# Editing a nanobody against a Rhodobacterales DUF3572 domain-containing protein

Target, a DUF3572 domain-containing protein from Rhodobacterales: MKNKEYAEVKALEALNWLSKNPDRLADFLHLNGASISDIFERSKDPEFLVFIIEYCLSSDEIAIECSYALSIKPEELMEILSLLPGGDSYNWT

Starting nanobody, numbered sequentially along the chain: QVQLVESGGGLVQAGGSLRLSCAASGFIDGIHIAHWYRQAPGKEREWVAAIFINSGVTHYADSVKGRFTISRDNAKNTVYLQMNSLKPEDTAVYYCNVRQRKGPFGSETYWGQGTQVTVSA

Predicted starting complex, target first:
Amino acid sequence: MKNKEYAEVKALEALNWLSKNPDRLADFLHLNGASISDIFERSKDPEFLVFIIEYCLSSDEIAIECSYALSIKPEELMEILSLLPGGDSYNWT
Amino acid sequence: QVQLVESGGGLVQAGGSLRLSCAASGFIDGIHIAHWYRQAPGKEREWVAAIFINSGVTHYADSVKGRFTISRDNAKNTVYLQMNSLKPEDTAVYYCNVRQRKGPFGSETYWGQGTQVTVSA
Repeated sequence: MKNKEYAEVKALEALNWLSKNPDRLADFLHLNGASISDIFERSKDPEFLVFIIEYCLSSDEIAIECSYALSIKPEELMEILSLLPGGDSYNWT
Repeated sequence: QVQLVESGGGLVQAGGSLRLSCAASGFIDGIHIAHWYRQAPGKEREWVAAIFINSGVTHYADSVKGRFTISRDNAKNTVYLQMNSLKPEDTAVYYCNVRQRKGPFGSETYWGQGTQVTVSA
């Protein structure tokens, strides 16, 4: 069964994978206009985890690498994103 | 501010096709993802498709894979949804949505007004 807690755990695993891949981490930080200190301050915030999964989904190559590290199929990344706070935001304004 | 204008909805027979457009205007710098959502009467809104604006990478809900194609024309700041092999269950108001980056780990989301798609048996 997949739920919000599962999605948060998987997103934290994705962050850990990112921290072990310097080129991907640098790319992620650059795309978000951020520094490593921003990650340390935000890493426990569920709304931050959305940016990690969005990064993984931004390229087929990254999605394959990330999903392999997480022992999931790449198509599961969209499901994870939809379960995270802010990842499936349906605000009408 | 970003303004989104959807068009292309209408009435079509089952098996038919429609192409929806979502034109973005205003301060569009930083838009990095566009989505299509739909909401049928009496149902919750559901996600349909997404496209990453720069890379062109696409994702689809299982219910529309193989029938719908999301695309973009960055020169026109427009996102499209090509809907083929339409079924009565595709009847809904279709909304486009974009996410715009706002500094380190910040974003804003903008929605269009929606366009009605009706598929008759």

All structures and binding effects described here are computed, and none has been measured.

## Gly106→Ile and Ser107→Ala

What happens when the binder's CDR3 takes Gly106→Ile and Ser107→Ala?

Prediction: The calculation strongly favors this mutant, which becomes the baseline. Ala107 packs against target Phe51 as serine did, and Ile106 only grazes target Arg42 and Phe51. Elsewhere, binder His32 gains a hydrogen bond to target Glu54, while binder Arg101 loses one to target Leu31. Greasier side chains beside an aromatic ring, or a stiffer loop, may help, but neither edit can be credited alone.

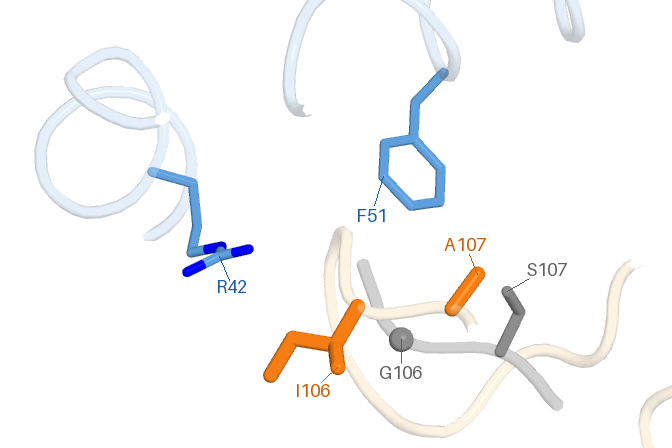
Gly106→Ile and Ser107→Ala near target Arg42 and Phe51, with old side chains gray, new ones orange and target residues blue. The close-ups each come from a single predicted structure, whose polar contacts are dashed; some don't hold up in repeat predictions, and the text doesn't count them.

## Phe105→Trp and Thr109→Ser

How does CDR3 fare with Phe105→Trp and Thr109→Ser?

Prediction: The mutant is far inferior by the score. Binder Phe105 nestles among target Phe28, Asn32, Ala34, Asp38, Ile39, Arg42, Phe48 and Phe51. Tryptophan loses Asp38, Ile39 and a backbone hydrogen bond to Arg42, and neighboring binder Pro104 leaves target Ala34 and Asp38. The larger ring probably fits this pocket poorly. Binder position 109 brushes target Ser89 either way.

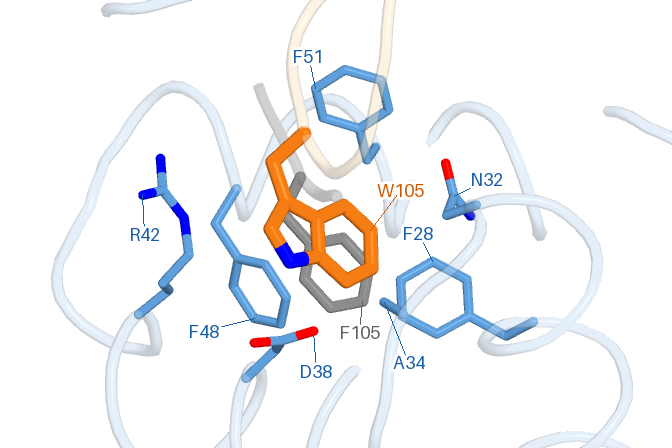
Phe105→Trp among target Phe28, Phe48 and Phe51.

## Phe105→Met and Glu108→Ile

What about Phe105→Met with Glu108→Ile in the same loop?

Prediction: The calculation disfavors the pair. Binder Met105 keeps the backbone hydrogen bond but stops packing against target Asp38, Ile39 and Arg42, and binder Pro104 again loses its hold. A flexible chain may fill the pocket less well than a flat ring. Binder Ile108 adds only a glancing contact with target Asn91.

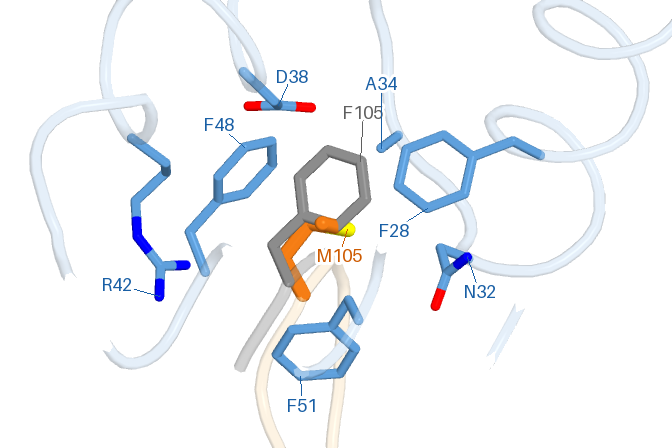
Phe105→Met with target Phe28, Asp38 and Arg42.

## Arg101→Leu and Ala107→Leu

Where do Arg101→Leu and Ala107→Leu leave CDR3?

Prediction: By the score, this mutant is inferior. Binder Leu101 packs against target Asn32, which arginine only skimmed, and Leu107 stays on target Phe51. Although some contacts appear elsewhere, the binder's hydrogen bond from His32 and packing from Arg99 with target Glu54 both disappear. The leucines may shift the binder around that glutamate.

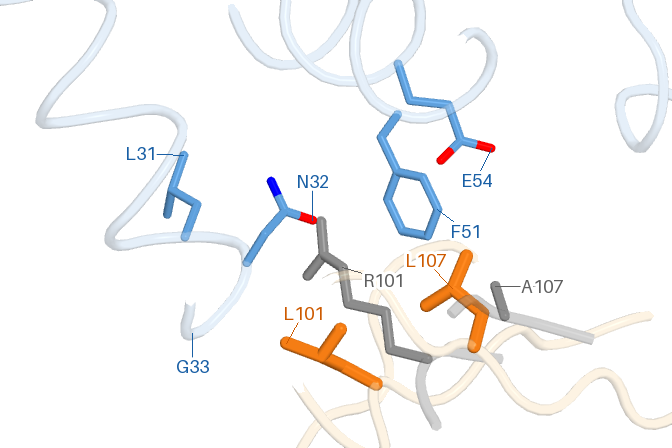
Arg101→Leu and Ala107→Leu near target Asn32, Phe51 and Glu54.

## Ala107→Leu and Thr109→Ser

And if Ala107→Leu comes with Thr109→Ser?

Prediction: This combination is disfavored by the calculation. Binder Leu107 still meets target Phe51, Ser109 drifts from target Ser89, and binder Ile33 and Phe52 stop packing against target Glu54. Both Leu107 mutants disturb contacts with Glu54, suggesting that position 107 suits a small side chain.

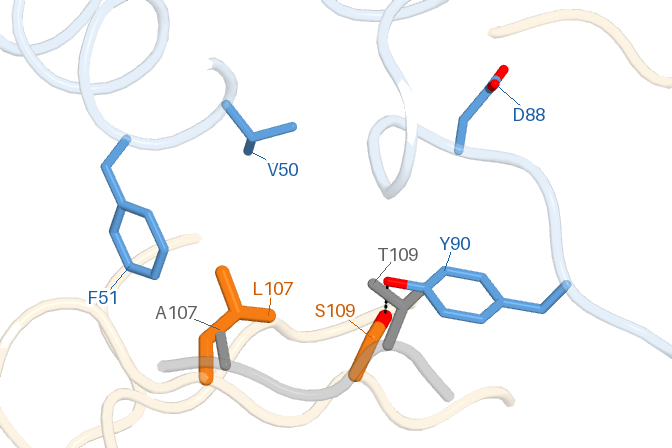
Ala107→Leu and Thr109→Ser with target Phe51 and Tyr90.

## Ser55→Gly and Phe105→Tyr

What follows from Ser55→Gly in CDR2 and Phe105→Tyr in CDR3?

Prediction: The score rates the mutant far inferior. Binder Gly55 gives up a faint contact with target Ser58. Binder Tyr105 loses target Ile39 and Arg42, and Pro104 comes away too. The added hydroxyl may be hard to accommodate in a largely hydrophobic pocket.

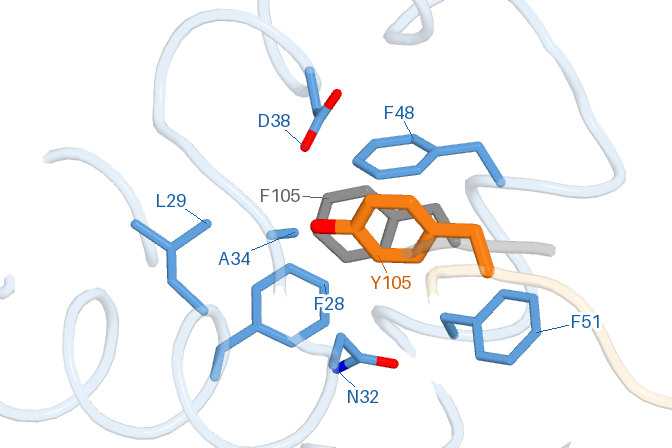
Phe105→Tyr among target Phe28, Phe48 and Phe51.

## Phe52→Arg and Ser55→Met

How does CDR2 respond to Phe52→Arg and Ser55→Met?

Prediction: The calculation strongly disfavors this mutant and cannot place it reliably on the target. In the baseline, binder Phe52 lies against Glu54, Leu57 and Ser58 on a target helix, with Ser55 at the fringe. Arginine could in principle pair with the glutamate, but may be a poor substitute for the ring's flat surface.

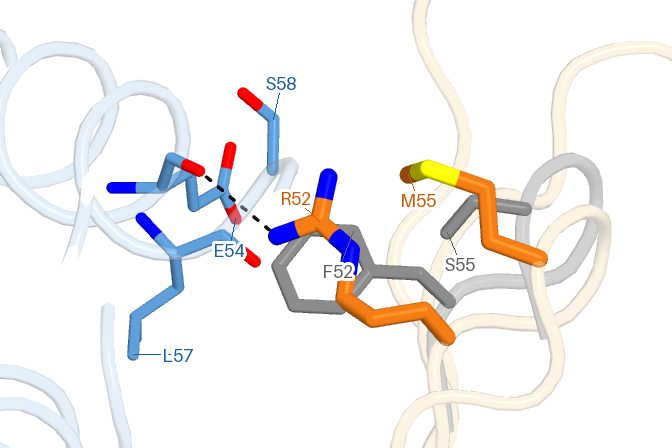
Phe52→Arg and Ser55→Met beside target Glu54, Leu57 and Ser58.

## Phe52→Arg and Arg99→Asn

Suppose Phe52→Arg is paired with Arg99→Asn in CDR3: what then?

Prediction: The result is far inferior by the score, with no dependable binding geometry. Besides the ring, this mutant removes binder Arg99, which forms a salt bridge with target Glu54. Short, neutral asparagine cannot reproduce that pairing, though either edit could be responsible.

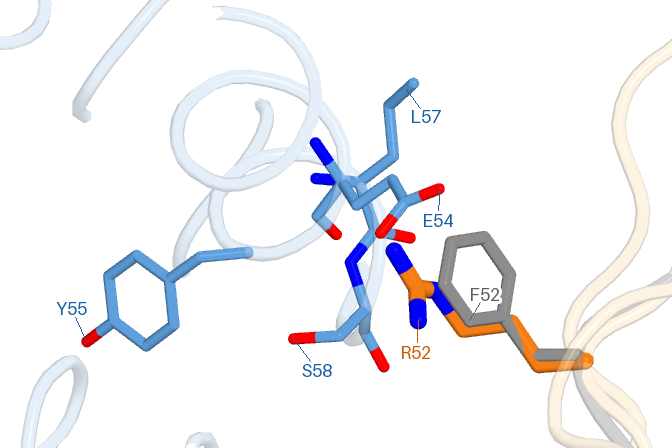
Phe52→Arg, laid onto the baseline's pose, beside target Glu54, Leu57 and Ser58.

## Phe52→Thr and Arg101→Met

What do Phe52→Thr and Arg101→Met do together?

Prediction: They are heavily disfavored by the calculation. The binder docks differently, with its Thr52 against target Gly86 and its Met101 against target Leu57 and Met78. Every mutant lacking Phe52 has lost the original pose, so the ring plausibly helps seat the binder.

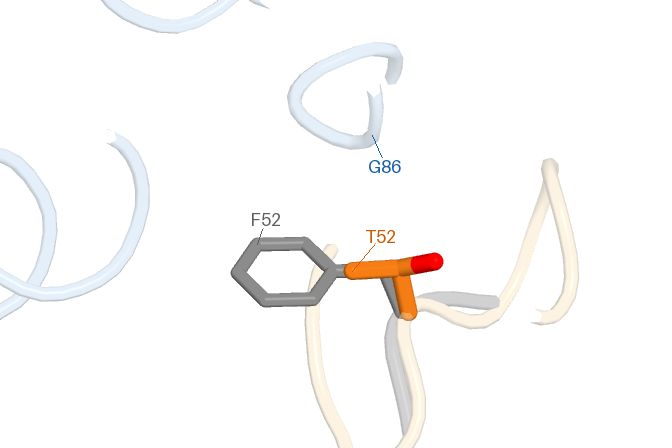
Phe52→Thr near target Gly86, with the old binder laid onto the new pose.

## His32→Asn and Val57→Leu

How does the binder take His32→Asn in CDR1 and Val57→Leu in CDR2?

Prediction: The score marks this mutant as inferior. Binder Leu57 packs against target Ser58 and Ser59 more closely than valine did. However, binder Asn32 loses histidine's hydrogen bond to target Glu54, perhaps for lack of reach, and binder Phe52 also slips off that glutamate.

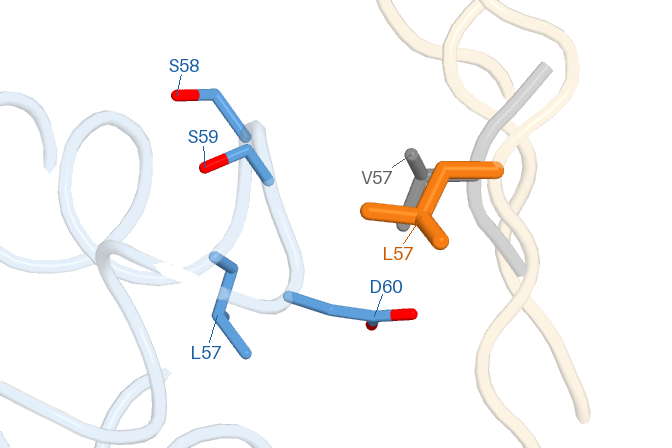
Val57→Leu beside target Ser58, Ser59 and Asp60.

## Arg99→Asn and Arg101→Leu

What is the effect of Arg99→Asn with Arg101→Leu in CDR3?

Prediction: The calculation strongly disfavors the mutant, and its placement is uncertain. An earlier mutant with binder Leu101 still docked, so suspicion falls mainly on the loss of binder Arg99 and its salt bridge to target Glu54.

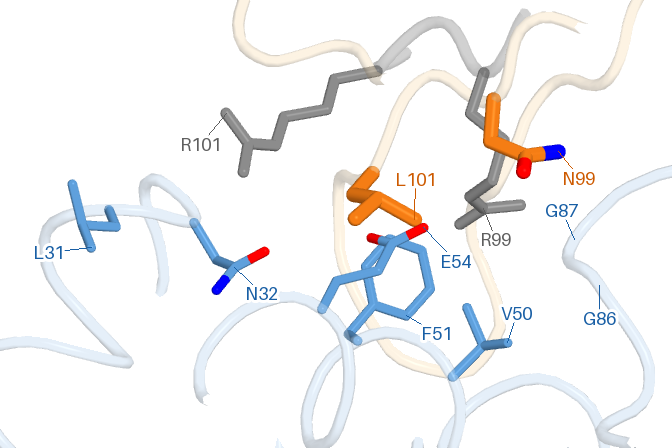
Arg99→Asn and Arg101→Leu, laid onto the baseline's pose, near target Leu31, Asn32 and Glu54.

## Val57→Thr and Lys102→Val

What comes of Val57→Thr in CDR2 and Lys102→Val in CDR3?

Prediction: Superior by the score, this mutant becomes the baseline. Binder Thr57 resembles valine in shape but carries a hydroxyl; it packs against target Ser58 and Ser59 and hydrogen-bonds to the Ser58 backbone. Binder Arg101 regains its bond to the target Leu31 backbone. Binder position 102 has no stable contact before or after, though it could influence loop shape.

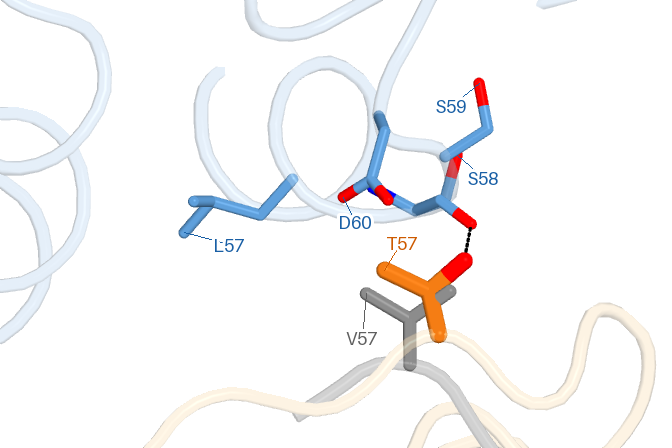
Val57→Thr beside target Ser58, Ser59 and Asp60.

## Arg99→Lys and Phe105→Trp

How do Arg99→Lys and Phe105→Trp compare with this baseline?

Prediction: They are far inferior by the score. Binder Lys99 preserves the salt bridge with target Glu54 but lacks arginine's packing against target Phe51. Binder Trp105 again misses target Ile39 and appears to dislodge Pro104, so lysine's own effect remains unclear.

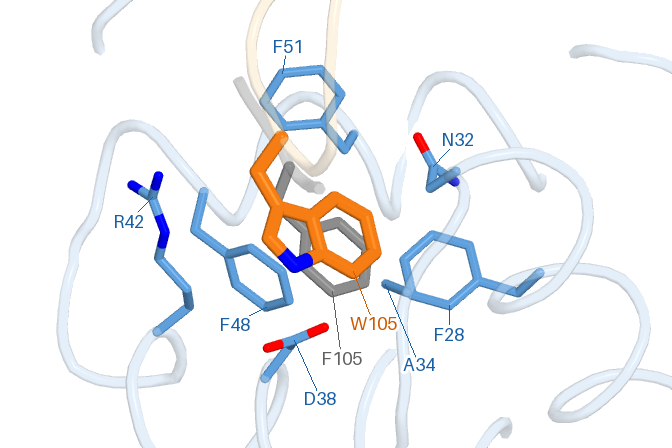
Phe105→Trp with target Ala34, Asp38 and Phe51.

## Thr57→Arg and Pro104→Phe

What if the binder carries Thr57→Arg in CDR2 and Pro104→Phe in CDR3?

Prediction: The calculation weighs heavily against this mutant and finds no trustworthy pose. Bulky residues replace both the binder threonine at target Ser58 and the proline resting on target Ala34 and Asp38. Crowding or a reshaped CDR3 could be the cause.

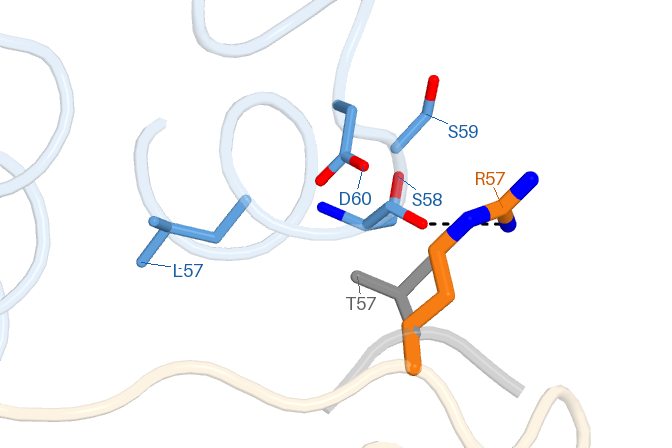
Thr57→Arg near target Ser58, Ser59 and Asp60.

## Ile33→Leu and Thr57→Val

Where does Ile33→Leu in CDR1, with Thr57→Val in CDR2, land?

Prediction: The mutant is about level by the score, and the baseline stays. Binder Leu33 packs against target Glu54 as isoleucine did. Binder Val57 keeps its packing but loses the hydrogen bond to target Ser58. That bond therefore seems dispensable, and threonine cannot simply be credited with the earlier gain.

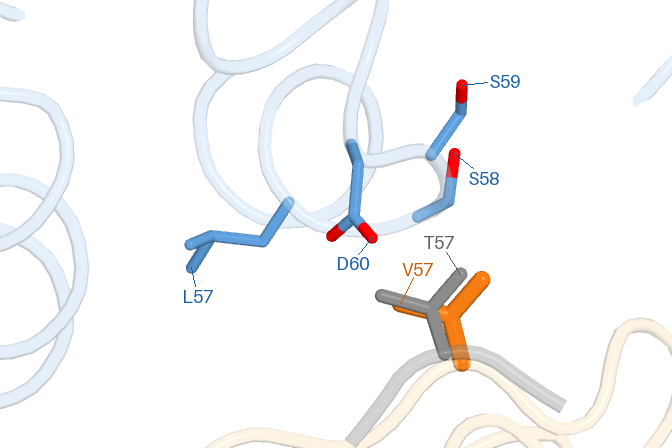
Thr57→Val beside target Ser58 and Ser59.

## Gly103→Arg and Phe105→Trp

How does CDR3 fare with Gly103→Arg and Phe105→Trp?

Prediction: This pair is strongly disfavored by the calculation. Binder Arg103 forms no lasting contact where glycine grazed target Asn32. With Trp105, the binder once more loses target Ile39 and the Pro104 packing, a recurring pattern that implicates the larger ring.

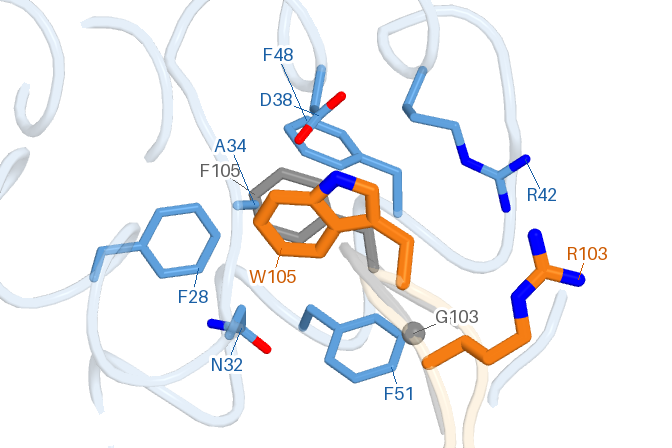
Gly103→Arg and Phe105→Trp near target Asn32, Ala34 and Asp38.

## His32→Tyr and Thr109→Asn

What happens with His32→Tyr in CDR1 and Thr109→Asn in CDR3?

Prediction: The calculation favors this mutant, making it the baseline. Binder Tyr32 keeps the hydrogen bond to target Glu54 and also packs against it, while Asn109 only brushes target Ser89. Tyrosine's reach and broad ring are the likelier explanation, though the edits are not separated.

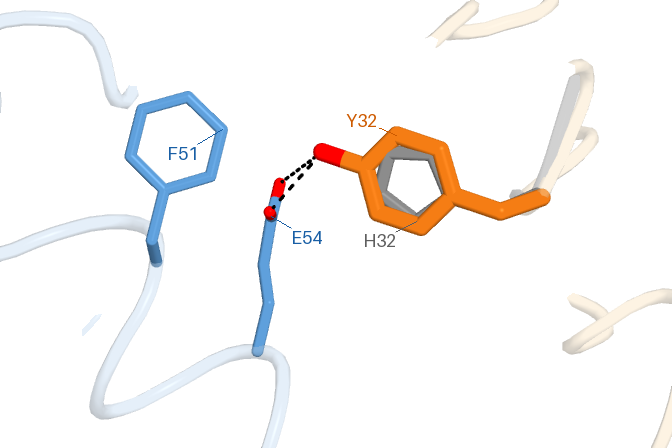
His32→Tyr beside target Phe51 and Glu54.

## What this target wants from a binder

The best design overall carries His32→Tyr, Val57→Thr, Lys102→Val, Gly106→Ile, Ser107→Ala and Thr109→Asn. It is far superior to the start by the score, and its predicted interface is confident.

Final sequence: QVQLVESGGGLVQAGGSLRLSCAASGFIDGIYIAHWYRQAPGKEREWVAAIFINSGTTHYADSVKGRFTISRDNAKNTVYLQMNSLKPEDTAVYYCNVRQRVGPFIAENYWGQGTQVTVSA

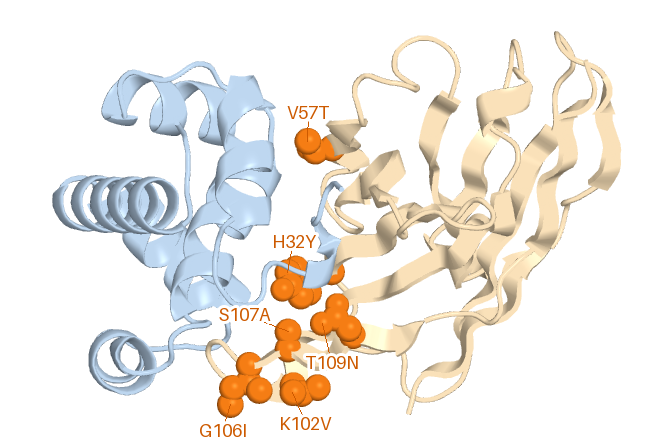
The final complex, with the target pale blue, the binder pale orange and side chains that differ from the start as orange spheres.

The predictions favor phenylalanine at binder position 105, in the pocket lined by target Phe28, Ile39, Phe48 and Phe51, with Pro104 beside it and Ile106 and a small Ala107 following. Around target Glu54, they favor binder Arg99 for charge, Tyr32 for hydrogen bonding and packing, Phe52 for its flat ring, and isoleucine or leucine at 33. Compact threonine or valine suits binder position 57, by target Ser58. Binder His59 and framework residues Tyr37 and Trp47 add modelled contacts with target Leu57, Met78, Ser89 and Trp92, but are never varied.

Since the edits all come in pairs, these preferences are inferences. The predictions argue against replacing binder Phe105 or Phe52, removing the charge at 99, enlarging 107, or trading away contacts with target Glu54 for packing elsewhere.